Substitutions in a nanobody against a NERD domain-containing protein

The starting design was a nanobody (VHH), modelled with all three CDR loops against a NERD domain-containing protein from a Deltaproteobacteria bacterium. Numbering runs sequentially along each chain.

Target sequence: MAVRGCGAECAFLESEIVMKQKRPKMHAGDIEIAIAHRYGWRRYFIVPNVHWGLNFWHELDMLVVSPVGWATEIEIKVSASDLKADKKKIHGHRSDRIRQLYFAVPEDLRAKAMELIPERAGLIIVKPDMAPYAYGKTEIVKTPKTNSGARKLNEKELQKLGKLAAMRIWSLKAVVYRQQREKVKLL

Starting nanobody: QVQLQESGGGLVQPGGSLRLSCAASGLIGSIFDMSWYRQAPGKERELVATTQVPPDVTQYADSVKGRFTISRDNAKNTVSLQMNSLKPEDTAVYYCNLEVDVRGRGAEYWGQGTQVTVSS

Predicted complex (target, then binder):
């Protein structure tokens, strides 16, 4: 419950919404953040984009690791062509280190995703949340089959994943700092 | 010391019902995953039902879907499994499993097992 009260400002806001009455486009980052919020990044170890030169894993969009070491892969698709292209991946999202597989898509891809995702995969639908500072709304519409052959990540794998996440933080910080310095130079 | 006390097993006729319960004592931290597993003689242990908070997901094995219901009582650190329409194929030792978050560190606890036997 994020919205309270409504006055003249609400009338103005409604007018802007009507003038912009087209469906908000959900980008992959919007979906990532909504899912990370649902799991809770204080409890789960959540690492996006596990493919930056790492050879431990097939490339994956999000890895969610429980406190006891069970890993869930979440594949984010924002178009029907993304879904179709994913079916061609050689690894098929199979690994003895991945206990569960989800696909996550915007609402308008619900039907296509249900048709195209592997039978074993679950499906998360992500919708915009119009409340200020809100993350997107998530709905789990299909739960995955558990990979009985999966094992928990061991301590070394968790440490390596942690080091890679830390390196990415500093790489992103360097990019942000460089962009800020370039803005200051504009005058 | 964390201890899990399982109860509610026993012998029941096909079509009958049982309710398993698992209560944790001495527990520090937050339970985020409560599960029931079962193991029949000569078979591997299998997941029967799980409930996770977060991400607010409840899952069942296909073989028990519609017949079994997992529930949790966070105030009592208790998980239960209501088993209806029991079949001889449900005969197994049932184990509760709790996954706990202690300030970002995970701990996992298993019950000792309770026998469920479904036979005429």
């Amino acid at each position: 419950m994020a919205v309270r009260g409504c006055g003249a400002e609400c009338a103005f806001l409604e007018s802007e919404i009507v003038m912009k009455q087209k469906r908000p486009k959900m980008h992959a980052g919007d979906i990532e953040i909504a899912i990370a919020h649902r799991y809770g990044w204080r409890r789960y170890f959540i690492v996006p984009n596990v493919h930056w030169g790492l050879n431990f894993w097939h490339e994956l969009d999000m890895l969610v690791v429980s406190p006891v070491g069970w890993a869930t892969e979440i594949e984010i698709k924002v178009s029907a062509s993304d879904l179709k292209a994913d079916k061609k991946k050689i690894h098929g999202h199979r690994s003895d280190r991945i206990r569960q597989l989800y696909f996550a898509v915007p609402e308008d891809l619900r039907a296509k995703a249900m048709e195209l995702i592997p039978e074993r995969a679950g499906l998360i639908i992500v919708k915009p949340d119009m409340a200020p500072y809100a993350y997107g709304k998530t709905e789990i519409v299909k739960t995955p089959k558990t990979n009985s052959g999966a094992r928990k990540l061991n301590e070394k794998e968790l440490q390596k994943l942690g080091k890679l996440a830390a390196m990415r933080i500093w790489s992103l910080k360097a990019v942000v700092y460089r962009q800020q310095r370039e803005k200051v130079k504009l005058l | 010391q964390v201890q899990l006390q399982e109860s509610g097993g026993g012998l029941v006729q096909p079509g009958g019902s049982l309710r398993l319960s698992c209560a944790a004592s001495g527990l520090i931290g937050s339970i985020f995953d409560m599960s029931w597993y079962r193991q029949a003689p000569g078979k591997e242990r299998e997941l029967v039902a799980t409930t996770q908070v977060p991400p607010d997901v409840t899952q069942y094995a296909d073989s028990v879907k519609g017949r079994f219901t997992i529930s949790r009582d966070n105030a009592k650190n208790t998980v239960s499994l209501q088993m209806n329409s029991l079949k001889p194929e449900d005969t197994a030792v049932y184990y509760c499993n709790l996954e706990v978050d202690v300030r970002g560190r995970g701990a996992e606890y298993w019950g000792q097992g309770t026998q469920v036997t479904v036979s005429s």

All structures and effects on binding described here were computed, the effects being judged from how a structure prediction model rated the interface, and none was measured.

In CDR2, Pro54 and Pro55 lay against the target's helical Tyr39, while Gln59 hydrogen-bonded to its Gln100. Phe32 of CDR1 rested on the target's Arg43, Ser66 and Pro67. In CDR3, Glu99 hydrogen-bonded to the target's Trp70, and Asp101 and Glu108 formed salt bridges with its Arg43 and Lys152, respectively. Each round was built on, and compared with, the best design so far, called the baseline.

Round 1 combined P54V and T58N in CDR2 with A107Y in CDR3, and the predicted effect was strongly affinity-reducing. Pro54 had nestled against the target's Tyr39 and Arg43, whereas Thr58 and Ala107 had only grazed the target. The variant could not be placed reliably, so the loss could not be traced to any one substitution. The starting design remained the baseline.

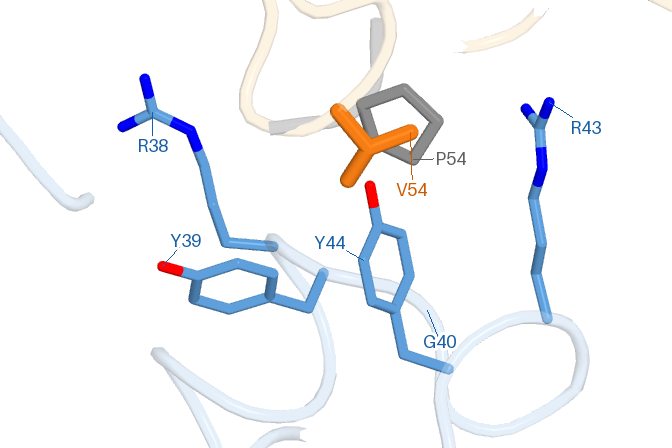
P54V beside the target's Arg38, Tyr39, Arg43 and Tyr44, with the old side chain gray, the new one orange and target residues blue. Here and below, any dashes link polar atoms that lie close in one sampled model; the discussion ignores those that don't recur across predictions.

Round 2 made the mutant P54V, P55L, A107V, and predicted binding was enhanced. Val54 lay against the target's Tyr39 and Tyr44, its backbone now bonding to Arg38 instead of Tyr44. Leu55 kept the proline's contact with Tyr39 and also reached the target's Tyr102. The binder's Val57 met the target's Thr143, Asp56 lost its backbone bond to Arg38, and position 107 stayed peripheral. Branched hydrophobic side chains plausibly suited this tyrosine-rich patch, though credit could not be divided. All three substitutions entered the baseline.

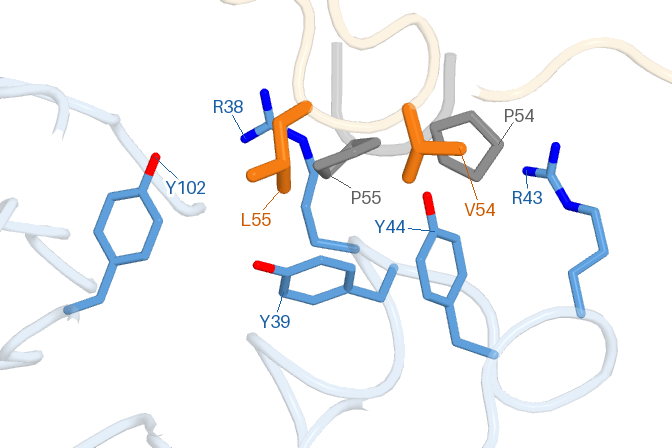
P54V and P55L among the target's Arg38, Tyr39, Arg43, Tyr44 and Tyr102.

Round 3 concerned T58S, E99Y and D101W, with which modelled binding worsened sharply. Glu99 had touched the target's Val68 and hydrogen-bonded to Trp70, while Thr58 and Asp101 made only glancing contact in this baseline. No dependable pose emerged. Losing the carboxylate at 99 or crowding CDR3 with two large rings may have been responsible, and the set was dropped.

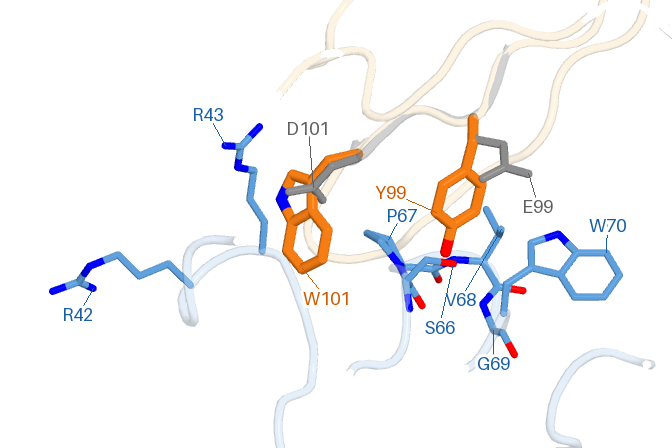
E99Y and D101W, overlaid on the earlier design's pose, near the target's Arg43, Pro67, Val68 and Trp70.

In round 4, G106D alone was predicted to be very harmful to binding. Gly106 of CDR3 had skimmed the target's Pro67 and Val68, and the variant found no convincing position. Glycine needs little room and allows backbone angles that other residues resist, so aspartate may have distorted the loop or pressed a charge against a nonpolar surface. Gly106 stayed.

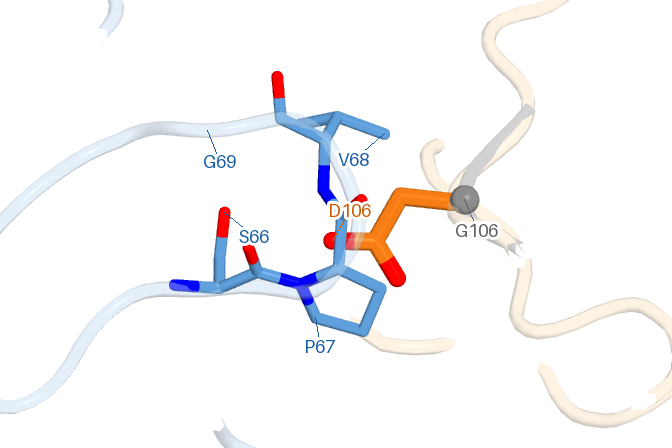
G106D, overlaid on the earlier design's pose, beside the target's Ser66, Pro67 and Val68.

Round 5 brought together F32D, Q52D and V54R, computed to be strongly affinity-reducing. Phe32 had covered the target's Ser66, Pro67 and Val68, Val54 had met Tyr39 and Tyr44, and Gln52 had brushed Gln100 and Tyr102. The model gave no trustworthy complex. Turning two hydrophobic contact residues into charged ones was a likely cause, and the baseline stood.

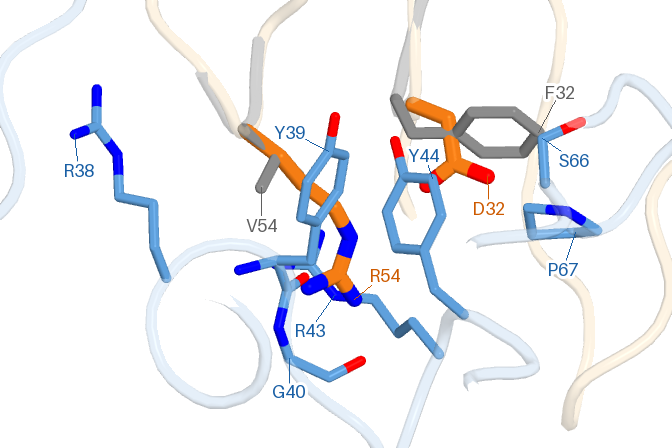
V54R and F32D, overlaid on the earlier design's pose, with the target's Arg38, Tyr39, Arg43, Tyr44 and Pro67.

Round 6 tested the single mutant D101F, and expected binding was enhanced. Asp101, despite its salt bridge in the starting design, had by now only a faint contact with the target's Arg43. Phe101 settled against both Arg43 and Pro67, and the binder's Leu55 gained contact with the target's Ile140. An aromatic ring can lie along an arginine side chain and against a proline ring, which probably explained the gain. D101F was carried forward.

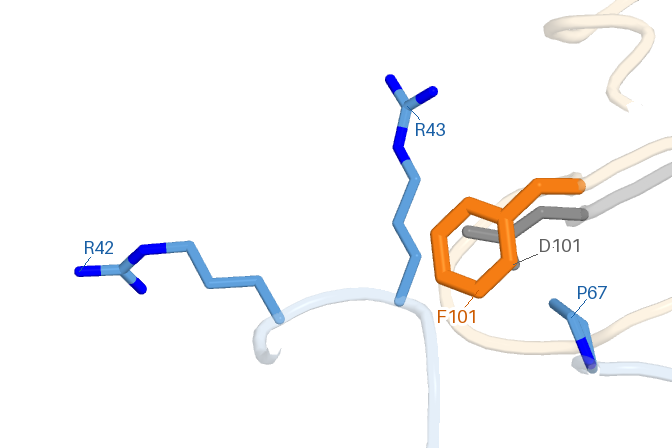
D101F next to the target's Arg42, Arg43 and Pro67.

Round 7 paired L55A with D56Y, and predicted binding worsened greatly. Leu55 had spanned the target's Tyr39, Tyr102 and Ile140, whereas Asp56 had hardly reached Arg38. No reliable pose was found. Alanine would be too short to fill the leucine's place, although the new tyrosine could also have interfered. Neither was kept.

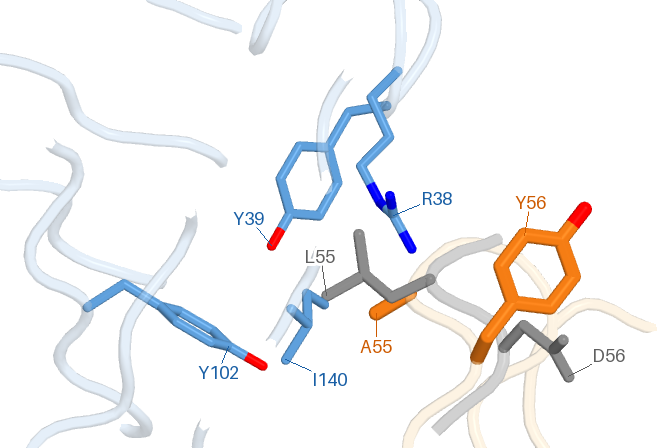
L55A and D56Y by the target's Arg38, Tyr39, Tyr102 and Ile140.

In round 8, F32V, Q59S and E99Y were together very harmful to computed binding. Phe32 had rested on the target's Pro67 and Val68, Gln59 had bonded to Gln100, and Glu99 to Trp70. The variant's placement was uncertain. Valine and serine would shorten the reach of the first two positions, and tyrosine would remove the third's carboxylate, so any of them might have mattered. The baseline was unchanged.

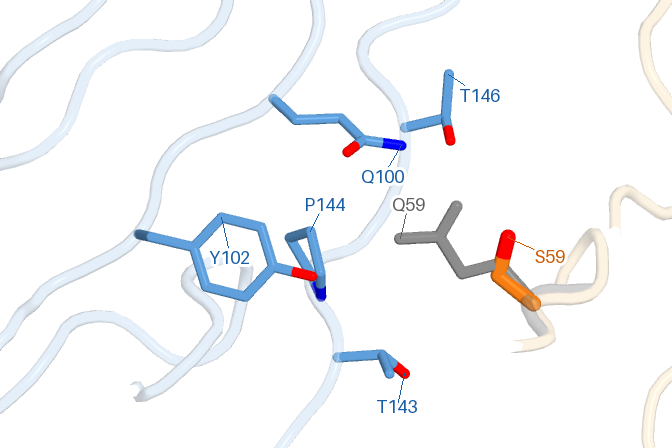
Q59S, overlaid on the earlier design's pose, near the target's Gln100, Thr143 and Pro144.

Round 9 joined S30Q in CDR1 to the reversion F101D, and the prediction was affinity-reducing. Gln30, like the serine, only grazed the target's Arg43. Asp101 still met Pro67 but gave up the ring's contact with Arg43, and Val54 lost its backbone bond to Arg38. This agreed with round 6, though S30Q may have contributed. Both were discarded.

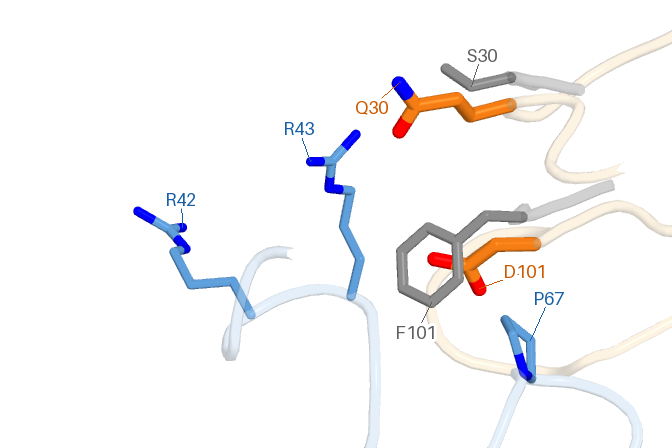
F101D and S30Q around the target's Arg42, Arg43 and Pro67.

Round 10 produced the mutant V54D, Q59N, G106S, whose modelled binding was greatly diminished. It had no credible pose. Aspartate put a charge where Val54 had met the target's Tyr39 and Tyr44, asparagine may have been too short for Gln59's bond to Gln100, and serine replaced the glycine beside Pro67. The causes could not be separated, and none of the three was retained.

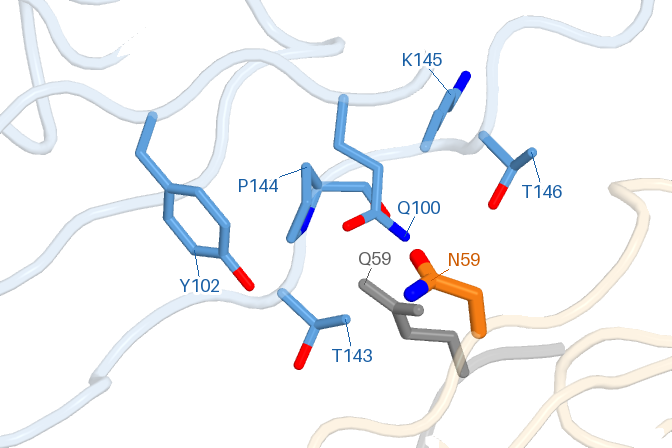
Q59N near the target's Gln100, Tyr102, Thr143 and Pro144.

Round 11 examined L55S, T58I and F101Y, with which predicted binding worsened severely. The complex could not be modelled with confidence. As in round 7, a small residue had replaced Leu55, presumably vacating the space among the target's Tyr39, Tyr102 and Ile140. The hydroxyl added to the ring facing Arg43 and Pro67, or the change at peripheral Thr58, might also have counted. The baseline held.

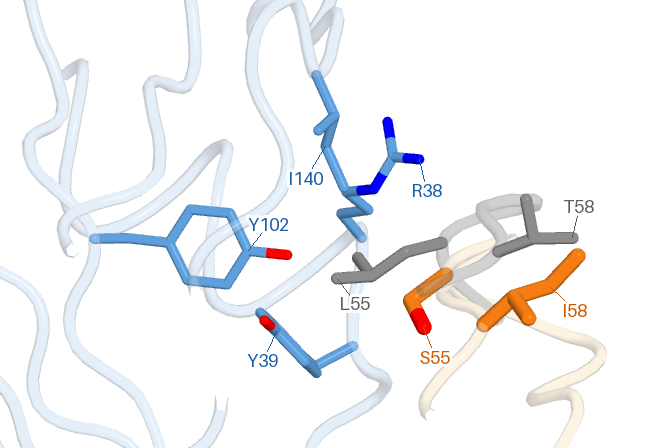
L55S and T58I, drawn with the target's Arg38, Tyr39, Tyr102 and Ile140.

In round 12, D33N and T58F were predicted to be beneficial for binding. Position 33 in CDR1 had no steady target contact before or after, and Phe58 only brushed the target's Thr143, as the threonine had. The binder's Gln52, however, gained a hydrogen bond to the target's Gln100. The substituted residues' own contacts did not explain the improvement, which may have come from a shift in the loops. Both joined the baseline.

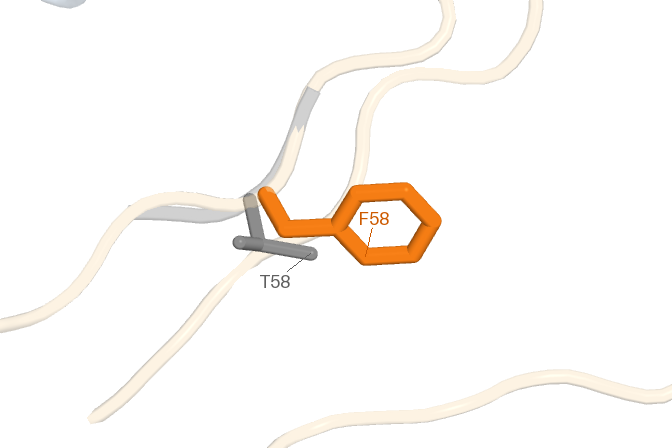
T58F, with no target residue close enough to be drawn.

Round 13 combined V54R with F101D, a pair computed to be strongly affinity-reducing. No dependable pose remained. Besides removing the ring from the target's Arg43 and Pro67, it put a long, positive side chain where Val54 had sat, close to the target's Arg38 and Arg43. Crowding or charge repulsion could have followed, and the pair was set aside.

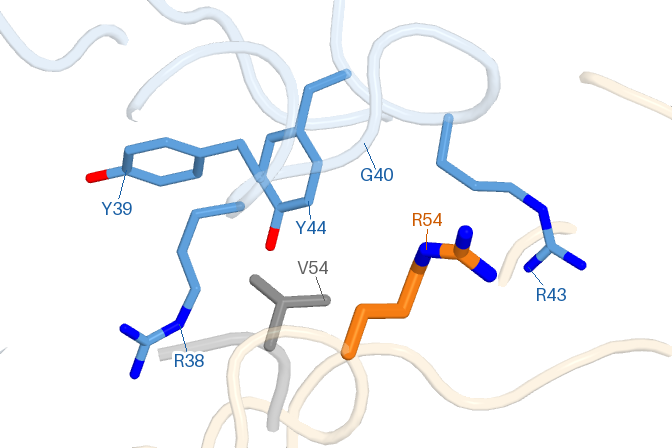
V54R amid the target's Arg38, Tyr39, Arg43 and Tyr44.

Round 14 made the double reversion V54P, F101D, and expected binding was diminished. Pro54 kept the valine's contacts with the target's Arg38, Tyr39 and Tyr44. Asp101 formed a salt bridge with Arg43 but lacked the contact with Pro67, so the ion pair apparently did not make up for the ring. This variant differed from the previous one only at 54, showing that proline was better tolerated there than arginine. The baseline was kept.

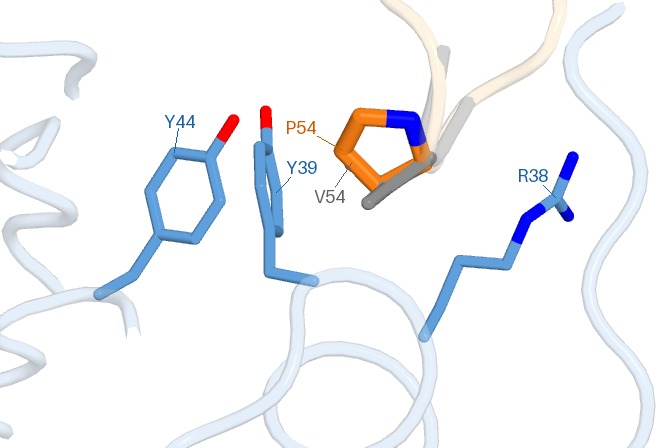
V54P against the target's Arg38, Tyr39 and Tyr44.

Round 15 introduced V57P, F58W and F101Y, and modelled binding worsened sharply. Val57 had lain against the target's Ile140 and Thr143, Phe58 at the margin, and Phe101 against Arg43 and Pro67. The variant could not be positioned reliably. Proline may have bent CDR2 out of shape, and tyrosine at 101 again appeared in a large loss without being tested alone. Nothing was carried forward.

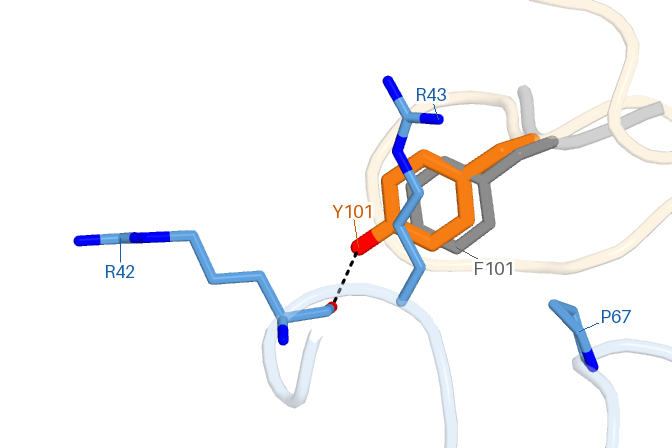
F101Y beside the target's Arg42, Arg43 and Pro67.

In round 16, Q52H and F101L were harmful to predicted binding. His52 lost the glutamine's hydrogen bond to the target's Gln100, while Leu101 still met Arg43 and Pro67. Val54 gained contact with the target's Arg43 and Glu108 with its Val68, but Ser30's bond to Arg43, Val54's backbone bond to Arg38 and Leu55's contact with Tyr102 disappeared. Either substitution could have unsettled the fit, and neither was adopted.

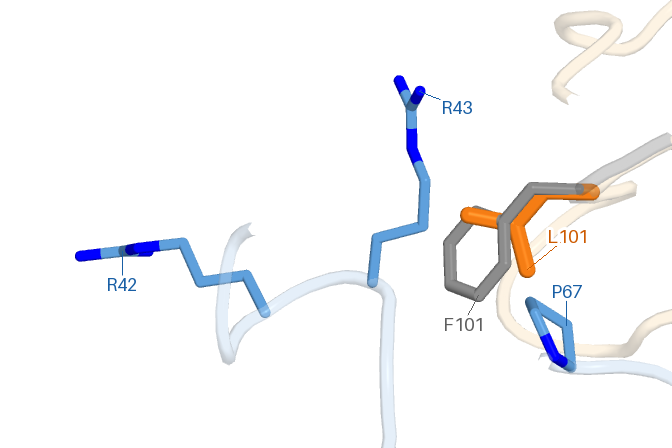
F101L near the target's Arg42, Arg43 and Pro67.

The best design overall was the round 12 baseline, carrying D33N, P54V, P55L, T58F, D101F and A107V. It had a confidently modelled interface and far better predicted binding than the start.

Final nanobody: QVQLQESGGGLVQPGGSLRLSCAASGLIGSIFNMSWYRQAPGKERELVATTQVVLDVFQYADSVKGRFTISRDNAKNTVSLQMNSLKPEDTAVYYCNLEVFVRGRGVEYWGQGTQVTVSS

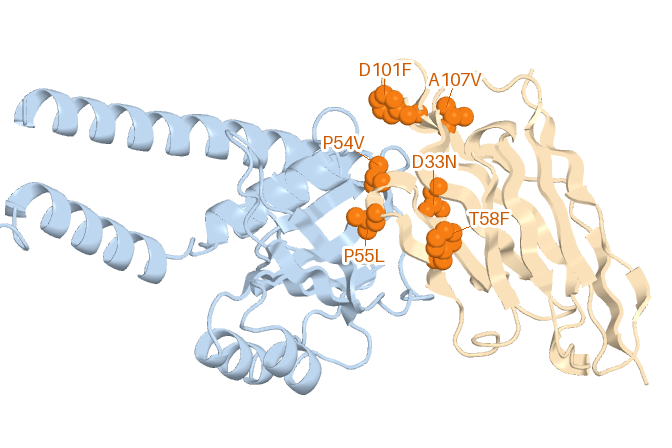
The whole final complex, with the target pale blue, the binder pale orange and side chains that differ from the start as orange spheres.

For this target, the predictions favored hydrophobic contact at two patches. At the first, the binder's Val54, Leu55 and Val57 covered the target's Tyr39, Tyr44, Tyr102, Ile140 and Thr143, with backbone bonds to Arg38. At the second, Phe32 and Phe101 covered its Pro67, Val68 and Arg43, with Gly106 alongside. Polar contacts completed the interface, naming the binder first: Ser30 to Arg43, Gln52 to Gln100, Gln59 to the Pro144 backbone, Glu99 to Trp70 and Glu108 to Lys152. The framework added Tyr37 to Arg99, Asp62 to Lys145 and a nonpolar contact from Leu47 to Thr146.

The clearest computed preferences were phenylalanine over aspartate at 101, glycine over aspartate at 106, and a compact nonpolar residue over arginine at 54. On weaker evidence from combined substitutions, the predictions also disfavored aspartate at 54, small residues at 55, tyrosine or tryptophan at 101, and replacing Phe32, Gln52, Val57, Gln59 or Glu99.